The starting design is a 123-residue nanobody directed at a DUF1934 domain-containing protein from a Clostridiaceae bacterium. It sits with its CDR3 loop laid against a largely hydrophobic set of target strands, flanked by CDR1, CDR2 and part of the framework.

Target sequence: MKKENVSNTMNKSQQVIIHIISEQWVTGQVLEPMKFMTTGLLTHDEKNDEWTVSYDESEATGMTGTKTSLRLTKDGHVHFIRTGSVQMDVLFESGNHFLSQMETPFGLLDISILTNEVKGNLSEQGGELSLGYSLNVPQQEKISTKLNLTVAPKT

Starting design: QVQLVESGGGLVQAGGSLRLSCTASGRTALISPMAWFRQAPGKERDRVSAITIAGGSTWYHDSVKGRFTISRDNAKNTVYLQMNSLKPEDTAVYYCAALSFSQLSILGDGTYWGQGTQVTVSS

Co-folded model of the target and the binder:
């Protein structure tokens, strides 16, 4: 029987540089891509062989006081979590949708998000995450987004 | 990322009309739901009217229904509030607001505000 030693390294983290590109379009109109670069952590859950990219939001993203994490699951899905001043917990699974409600100064908005595409490949050398999704708000035009993260070790 | 500039306020007699304008700029202005708010001296800011991104749906506070009309011209990135049959109780600073869906945010929670424009309705 292989010895199952207790290891305090089940979660190994390293500092990374994260480049984020976000592209949006509304019915034939493509917005200029938003590009953002930040530092963060790449964490390996060795027990489950899952990778998490996390970073702090800032004034540049309008979410100061929020920590964002994206966990690439073993099945190739992305678990998107925000904690702090903005709170969110969403599983991106290609072909699935989820419903959410958001209270705003404009009233209560019912929001439906359809996941078009989830791709990810992460290792100790970093890698890439890609999410394609569409946001539907009743009586509004569909907003489509493609989010790409490129993760590289900070050296 | 959204900047809002209001105009069209002023002094008007009761029963008169004014049209407020709010011009939006920034990378997500075309996909923002927009609203008008007002704040009278010593009172809290109240939502007056709102309009969807494409302009297909509108909302009005009960106190202005039938008198005020919100509209938008997306070619000009401008939202209007046509105010008819004005009453002294409509006197307030009117603010334009936009909800921005940040490209890094799945659920938009960024609200942007204009500087406000004064509307005064005299008896």
């Amino acid at each position: 029987m292989k010895k199952e030693n207790v290891s305090n390294t089940m979660n190994k983290s390293q500092q990374v540089i994260i480049h984020i590109i976000s592209e949006q379009w509304v019915t034939g109109q493509v917005l200029e891509p938003m590009k953002f670069m930040t530092t963060g952590l790449l964490t390996h859950d060795e027990k489950n062989d899952e990778w998490t990219v996390s970073y702090d939001e800032s004034e540049a993203t309008g979410m100061t006081g929020t920590k964002t994490s994206l966990r690439l699951t073993k099945d190739g899905h992305v678990h998107f979590i925000r904690t702090g001043s903005v709170q969110m917990d969403v599983l991106f699974e290609s072909g699935n949708h989820f419903l959410s409600q958001m209270e705003t100064p404009f009233g209560l908005l019912d929001i439906s998000i359809l996941t078009n595409e989830v791709k990810g490949n992460l290792s100790e050398q970093g890698g890439e995450l890609s999410l394609g999704y569409s946001l539907n708000v009743p009586q509004q035009e569909k907003i489509s987004t493609k989010l790409n993260l490129t993760v590289a070790p900070k050296t | 990322q959204v900047q809002l500039v209001e105009s069209g306020g002023g002094l008007v007699q009761a029963g008169g009309s004014l049209r407020l304008s709010c011009t939006a700029s920034g990378r997500t202005a075309l996909i923002s739901p927009m609203a008008w708010f007002r704040q009278a001296p010593g009172k809290e800011r109240d939502r007056v009217s709102a309009i969807t991104i494409a302009g297909g749906s509108t909302w009005y506070h009960d106190s202005v229904k039938g008198r005020f009309t919100i509209s938008r011209d997306n070619a000009k990135n401008t939202v209007y509030l046509q105010m008819n049959s004005l009453k002294p109780e409509d006197t307030a600073v009117y603010y334009c607001a936009a909800l921005s869906f940040s490209q890094l945010s799945i659920l938009g929670d960024g609200t942007y505000w204009g500087q406000g424009t004064q509307v005064t309705v005299s008896s």

Numbering is sequential along each chain and follows no antibody scheme. All structures and binding outcomes here are computed, and none has been tested by experiment.

In CDR3, binder F101, L104, I106 and L107 rest mainly on nonpolar target side chains. Binder A35, F37, R47, L99 and T111 gather around the target loop bearing P105 and F106, while CDR2 meets target Q140, E141 and I143. Each mutant is compared with the best design so far, called the working design.

With S to N at position 105, in CDR3, predicted binding stays put. The serine only grazes target R82 and Y133, whereas the asparagine lies against target M63, and binder I31 loses touch with target I143. Exchanging these small polar residues seems to matter little, and the mutation is not kept.

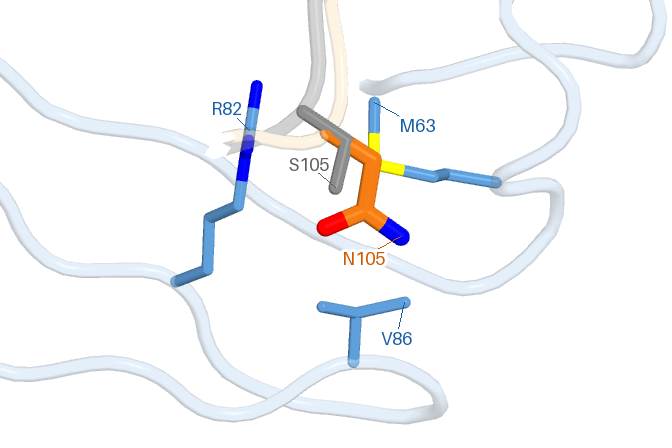
S to N at position 105 near target M63, R82 and V86, with the old side chain in gray, the new one in orange and target residues in blue. Here and below, any dashes link polar atoms that lie close in one sampled model; the text follows the consensus of the predictions, so the two can differ.

The prediction for L to H at position 30, in CDR1, is no change in binding. The leucine has no stable partner, and the histidine reaches target L31. Losses elsewhere, including the backbone hydrogen bond from binder I53 to target Q140, may offset that gain. The starting design remains the working design.

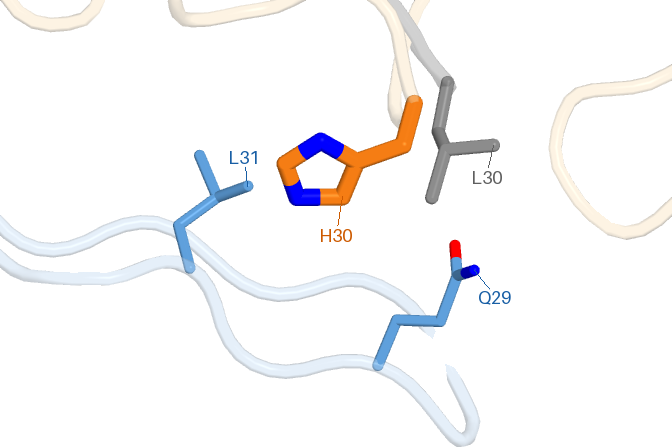
L to H at position 30, with target Q29 and L31.

Following I to S at position 31, also in CDR1, the binder is predicted to bind less tightly. The isoleucine lies against target V26, L31 and I143, a nonpolar patch that a small hydroxyl side chain would cover poorly. The mutant yields no reliable pose, so this explanation is tentative, and the isoleucine stays.

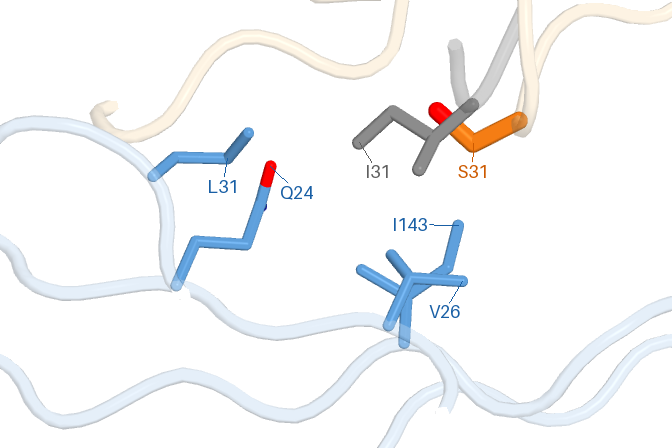
I to S at position 31, with target Q24, V26, L31 and I143.

Predicted binding goes down with F to G at position 101, in CDR3. The phenylalanine ring sits among target L135, V137 and I143. Glycine removes that packing surface and makes the loop more flexible, and either effect could contribute. The mutant cannot be placed on the target with confidence and is dropped.

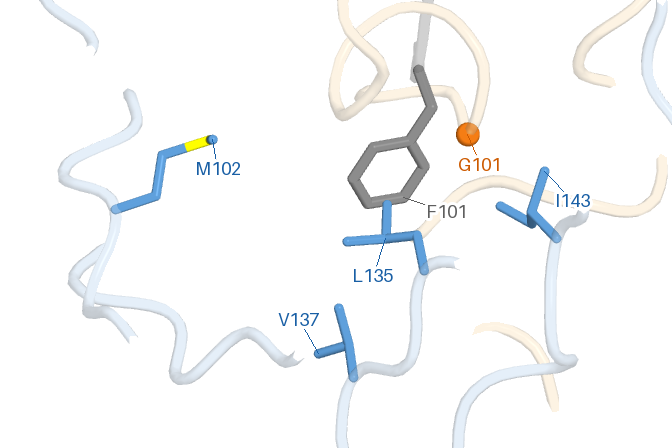
F to G at position 101, with target M102, L135, V137 and I143.

For F to V at position 101, the computed result is a loss of binding, again without a dependable pose. Valine is hydrophobic but probably too short to span target L135, V137 and I143 as the ring does. Nonpolar character alone appears insufficient, and F101 is retained.

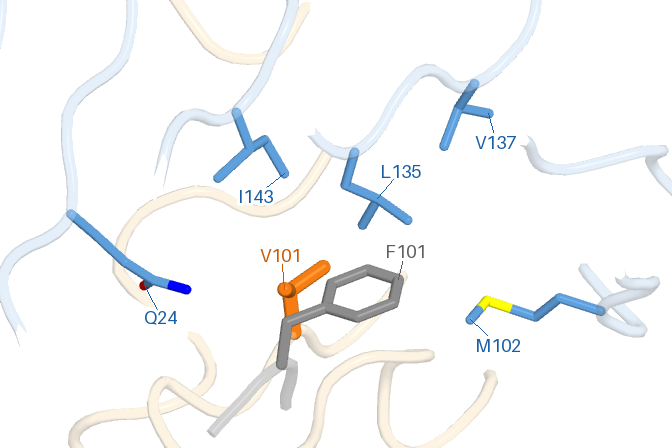
F to V at position 101, with target Q24, M102, L135, V137 and I143.

After three joint mutations, P to R at position 33, I to W at position 53 and D to I at position 109, the binder is expected to bind far more tightly. The pose shifts. In CDR1, the proline barely reaches the target, whereas R33 lies against target F106 and hydrogen-bonds to the backbone of target P138. In CDR3, an aspartate that only brushes target M63 gives way to an isoleucine nestled against target M102, L109, I111 and L135, a surface better suited to hydrocarbon than to charge.

In CDR2, W53 makes no lasting contact, giving up the isoleucine's packing on target I143 and its backbone hydrogen bond to target Q140. Binder S32 now bonds to Q140, while binder I31 leaves target V26 and I143. The contacts point to R33 and I109, but this mutant cannot apportion the credit. It becomes the working design with all three mutations.

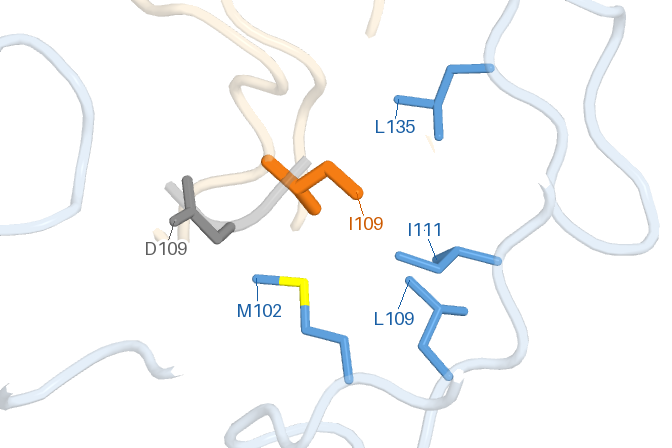
D to I at position 109, with the old binder laid onto the new pose and target M102, L109, I111 and L135 shown.

Predicted binding goes up with G to K at position 110, in CDR3. The glycine hardly meets target T61 and G62, while the lysine lies along G62 and hydrogen-bonds to the backbone of target E59. Its reach and terminal amine plausibly suit this exposed backbone, and the gain comes despite lost hydrogen bonds from binder S105 and L107 to target R82. K110 is carried forward.

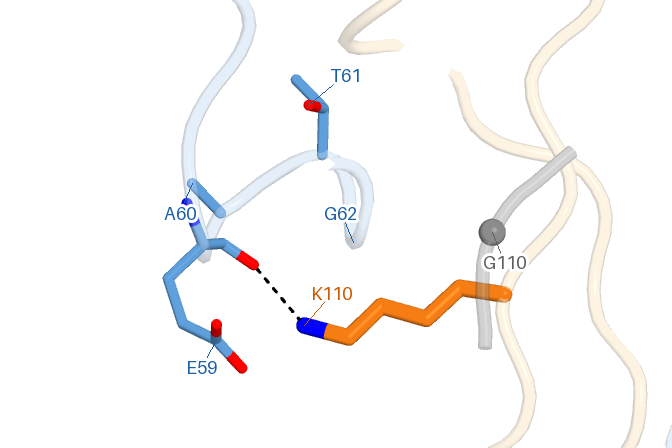
G to K at position 110, with target E59, A60, T61 and G62.

The prediction for Q to Y at position 103, in CDR3, is a loss of binding. The glutamine packs against target Q24, L31 and M34, bonds through its backbone to target S22, and bonds through its side chain to the backbone of target E32. Tyrosine keeps only the M34 contact. A slim, flexible amide seems to fit this partly polar site better than a rigid ring, so Q103 stays.

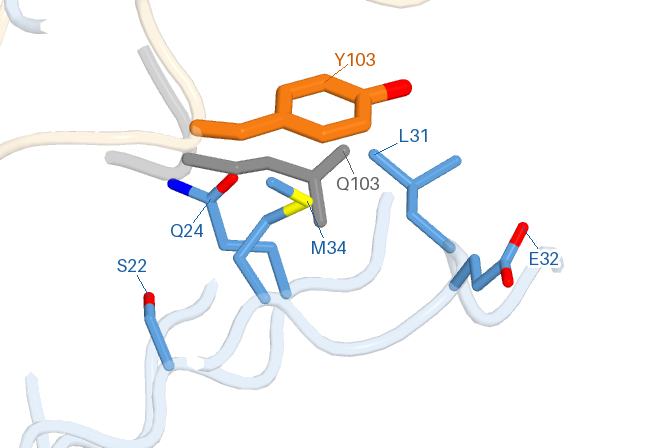
Q to Y at position 103, with target S22, Q24, L31, E32 and M34.

Following A to L at position 35, in CDR1, the binder is expected to hold the target less tightly. Both side chains touch target F106, but with leucine present, binder R33 and A97 no longer do. The larger residue probably crowds its neighbors away from the ring, and the mutation is discarded.

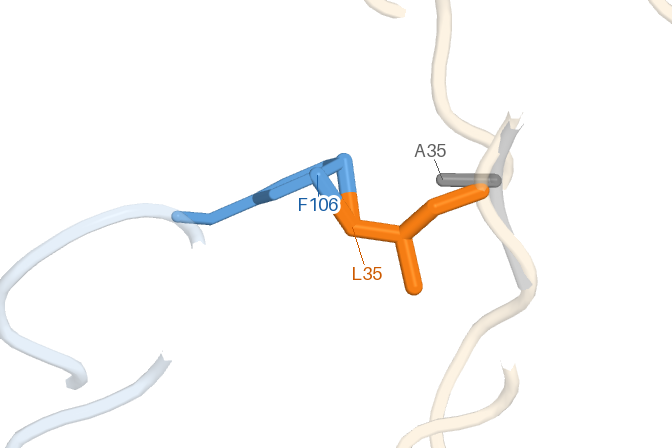
A to L at position 35, with target F106.

With F to Y at position 101, predicted binding rises. The ring keeps its contacts with target L135, V137, Q140 and I143, and the added hydroxyl hydrogen-bonds to the backbone of target L135, V137 and E141. Tyrosine thus appears to supply the bulk that glycine and valine lack while satisfying nearby polar groups. This mutant becomes the working design.

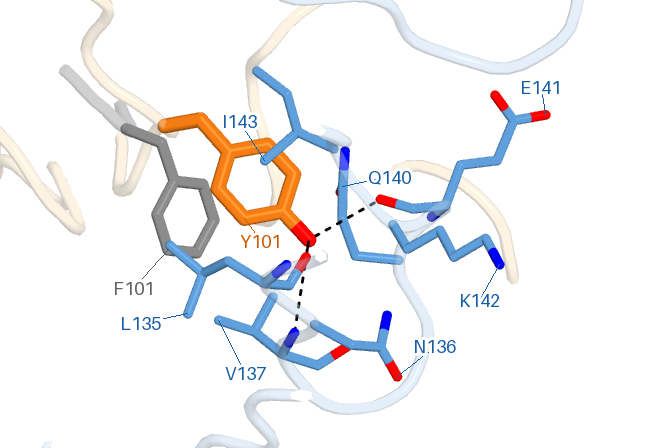
F to Y at position 101, with target L135, V137, Q140, E141 and I143.

The computed result for S to I at position 102, in CDR3, is weaker binding. The serine just skims target Q24, and the isoleucine finds target T61. Although new hydrogen bonds form to target S22 and R82, binder Y101 loses its bond to the target V137 backbone and binder Q103 its bond to Q24. The branched side chain may unsettle both neighbors, and it is not kept.

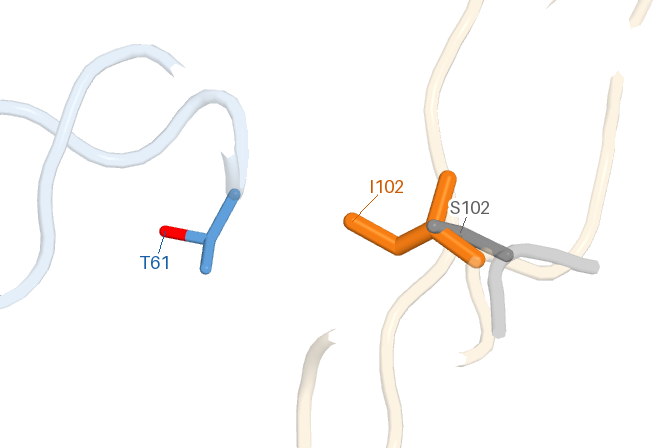
S to I at position 102, with target T61.

After L to P at position 107, in CDR3, the binder is predicted to bind far less tightly. The leucine fills a pocket of target F80, M88, V90, F92, I113 and Y133, and its backbone hydrogen-bonds to Y133. Proline touches only target M88, I113 and L135 and lacks that bond. Its short ring and missing amide hydrogen are likely causes, and L107 stays.

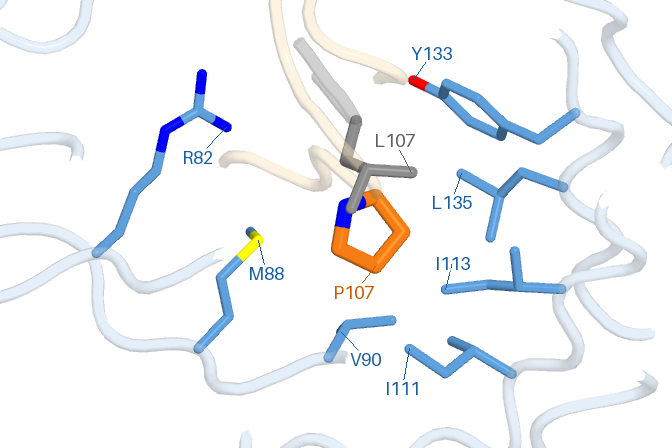
L to P at position 107, with target M88, V90, I113, Y133 and L135.

With L to P at position 30, S to N at position 32 and Y to D at position 101 together, predicted binding falls steeply. P30 gives up the leucine's contact with target L31, and N32 trades packing on target Q140 for a hydrogen bond to the target P138 backbone. D101 retains only target I143, losing the tyrosine's hydrogen bonds and placing a charge by a nonpolar patch. Earlier mutants make position 101 the leading suspect, though its effect is not isolated. None of the three is kept.

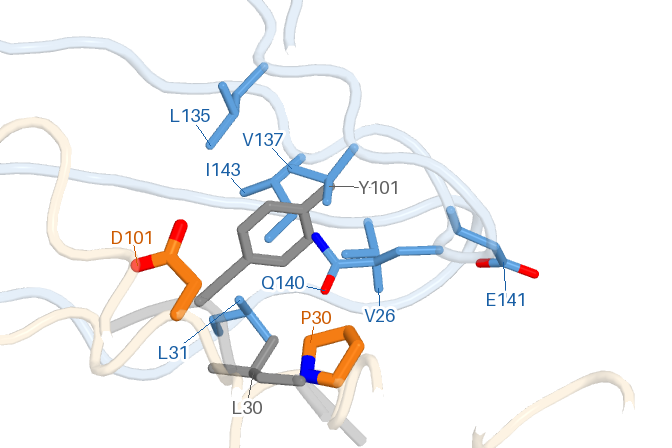
Y to D at position 101 and L to P at position 30, with target L31, L135, V137, Q140, E141 and I143.

The prediction for L to S at position 107 is a large loss of binding. Serine preserves the backbone hydrogen bond to target Y133 but packs only against target M88, and binder Y101 loses its bonds to the target backbone. Taken with the proline mutant, this suggests that filling the pocket is what counts, since the Y133 bond alone does not suffice. The leucine is retained.

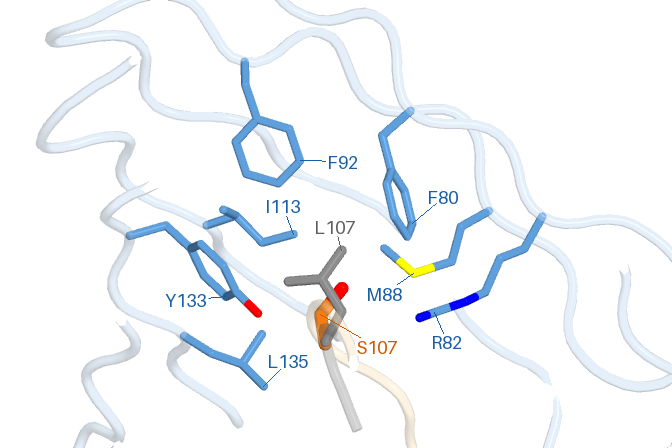
L to S at position 107, with target F80, M88, F92, I113 and Y133.

Following R to F at position 33, the binder is expected to bind much less tightly. Phenylalanine still meets target F106 but cannot make the arginine's hydrogen bond to the target P138 backbone, and binder I109 slips from target L109. The site appears to need a long hydrogen-bond donor as well as packing, so R33 stays.

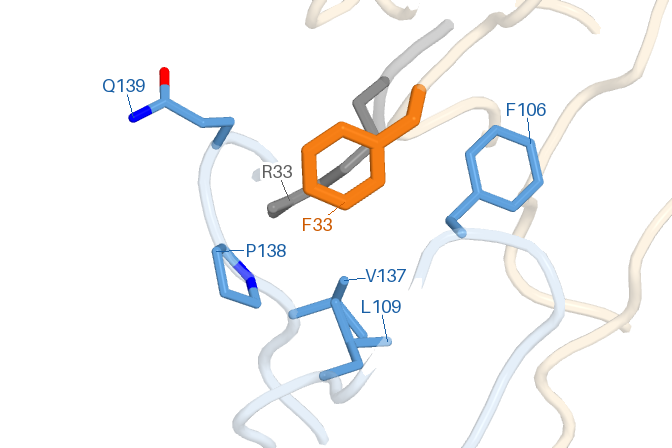
R to F at position 33, with target F106, L109, V137, P138 and Q139.

With L to G at position 30, T to I at position 52 and Y to P at position 101 combined, predicted binding drops sharply. G30 exchanges contact with target L31 for a backbone hydrogen bond to target Q140, and I52, in CDR2, touches target Q139 as the threonine does. P101 meets target V26 and I143 but loses target L135, V137 and the tyrosine's hydrogen bonds. Removing the aromatic ring is a plausible cause, although the other mutations may contribute. The working design is unchanged.

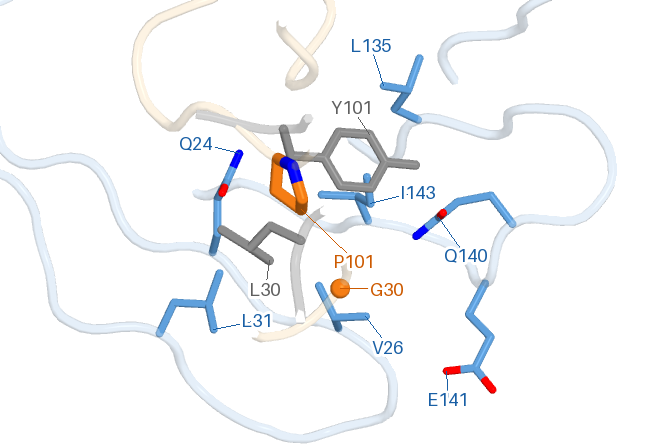
Y to P at position 101 and L to G at position 30, with target V26, L31, L135, Q140, E141 and I143.

The best design overall carries R33, W53, Y101, I109 and K110. It has a confidently modelled interface and is predicted to bind far more tightly than the starting design.

Final design: QVQLVESGGGLVQAGGSLRLSCTASGRTALISRMAWFRQAPGKERDRVSAITWAGGSTWYHDSVKGRFTISRDNAKNTVYLQMNSLKPEDTAVYYCAALSYSQLSILGIKTYWGQGTQVTVSS

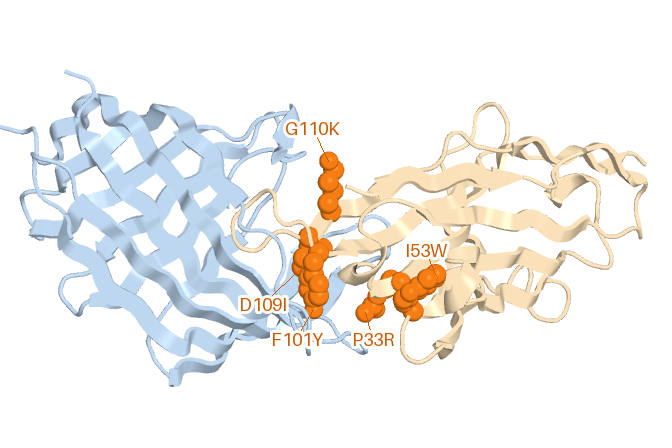
The whole final complex, with the target in pale blue, the binder in pale orange and side chains that differ from the start as orange spheres.

Against this target, the predictions favor a CDR3 that fills the hydrophobic surface and hydrogen-bonds along its rim. Binder position 107 calls for a bulky aliphatic residue such as leucine in the pocket around target F80, M88 and F92. Position 101 calls for an aromatic ring by target L135, V137 and I143, with tyrosine preferred for its bonds to the backbone. Binder I106 and I109 extend the nonpolar packing, although neither is tested alone.

Around this core, the models favor arginine at binder position 33, reaching across target F106 to P138, glutamine at 103 and lysine at 110. They disfavor short or polar replacements at 107, loss of the ring at 101, aromatic substitutes at 33 and 103, and added bulk at 35 and 102, where a larger side chain seems to disturb its neighbors' contacts.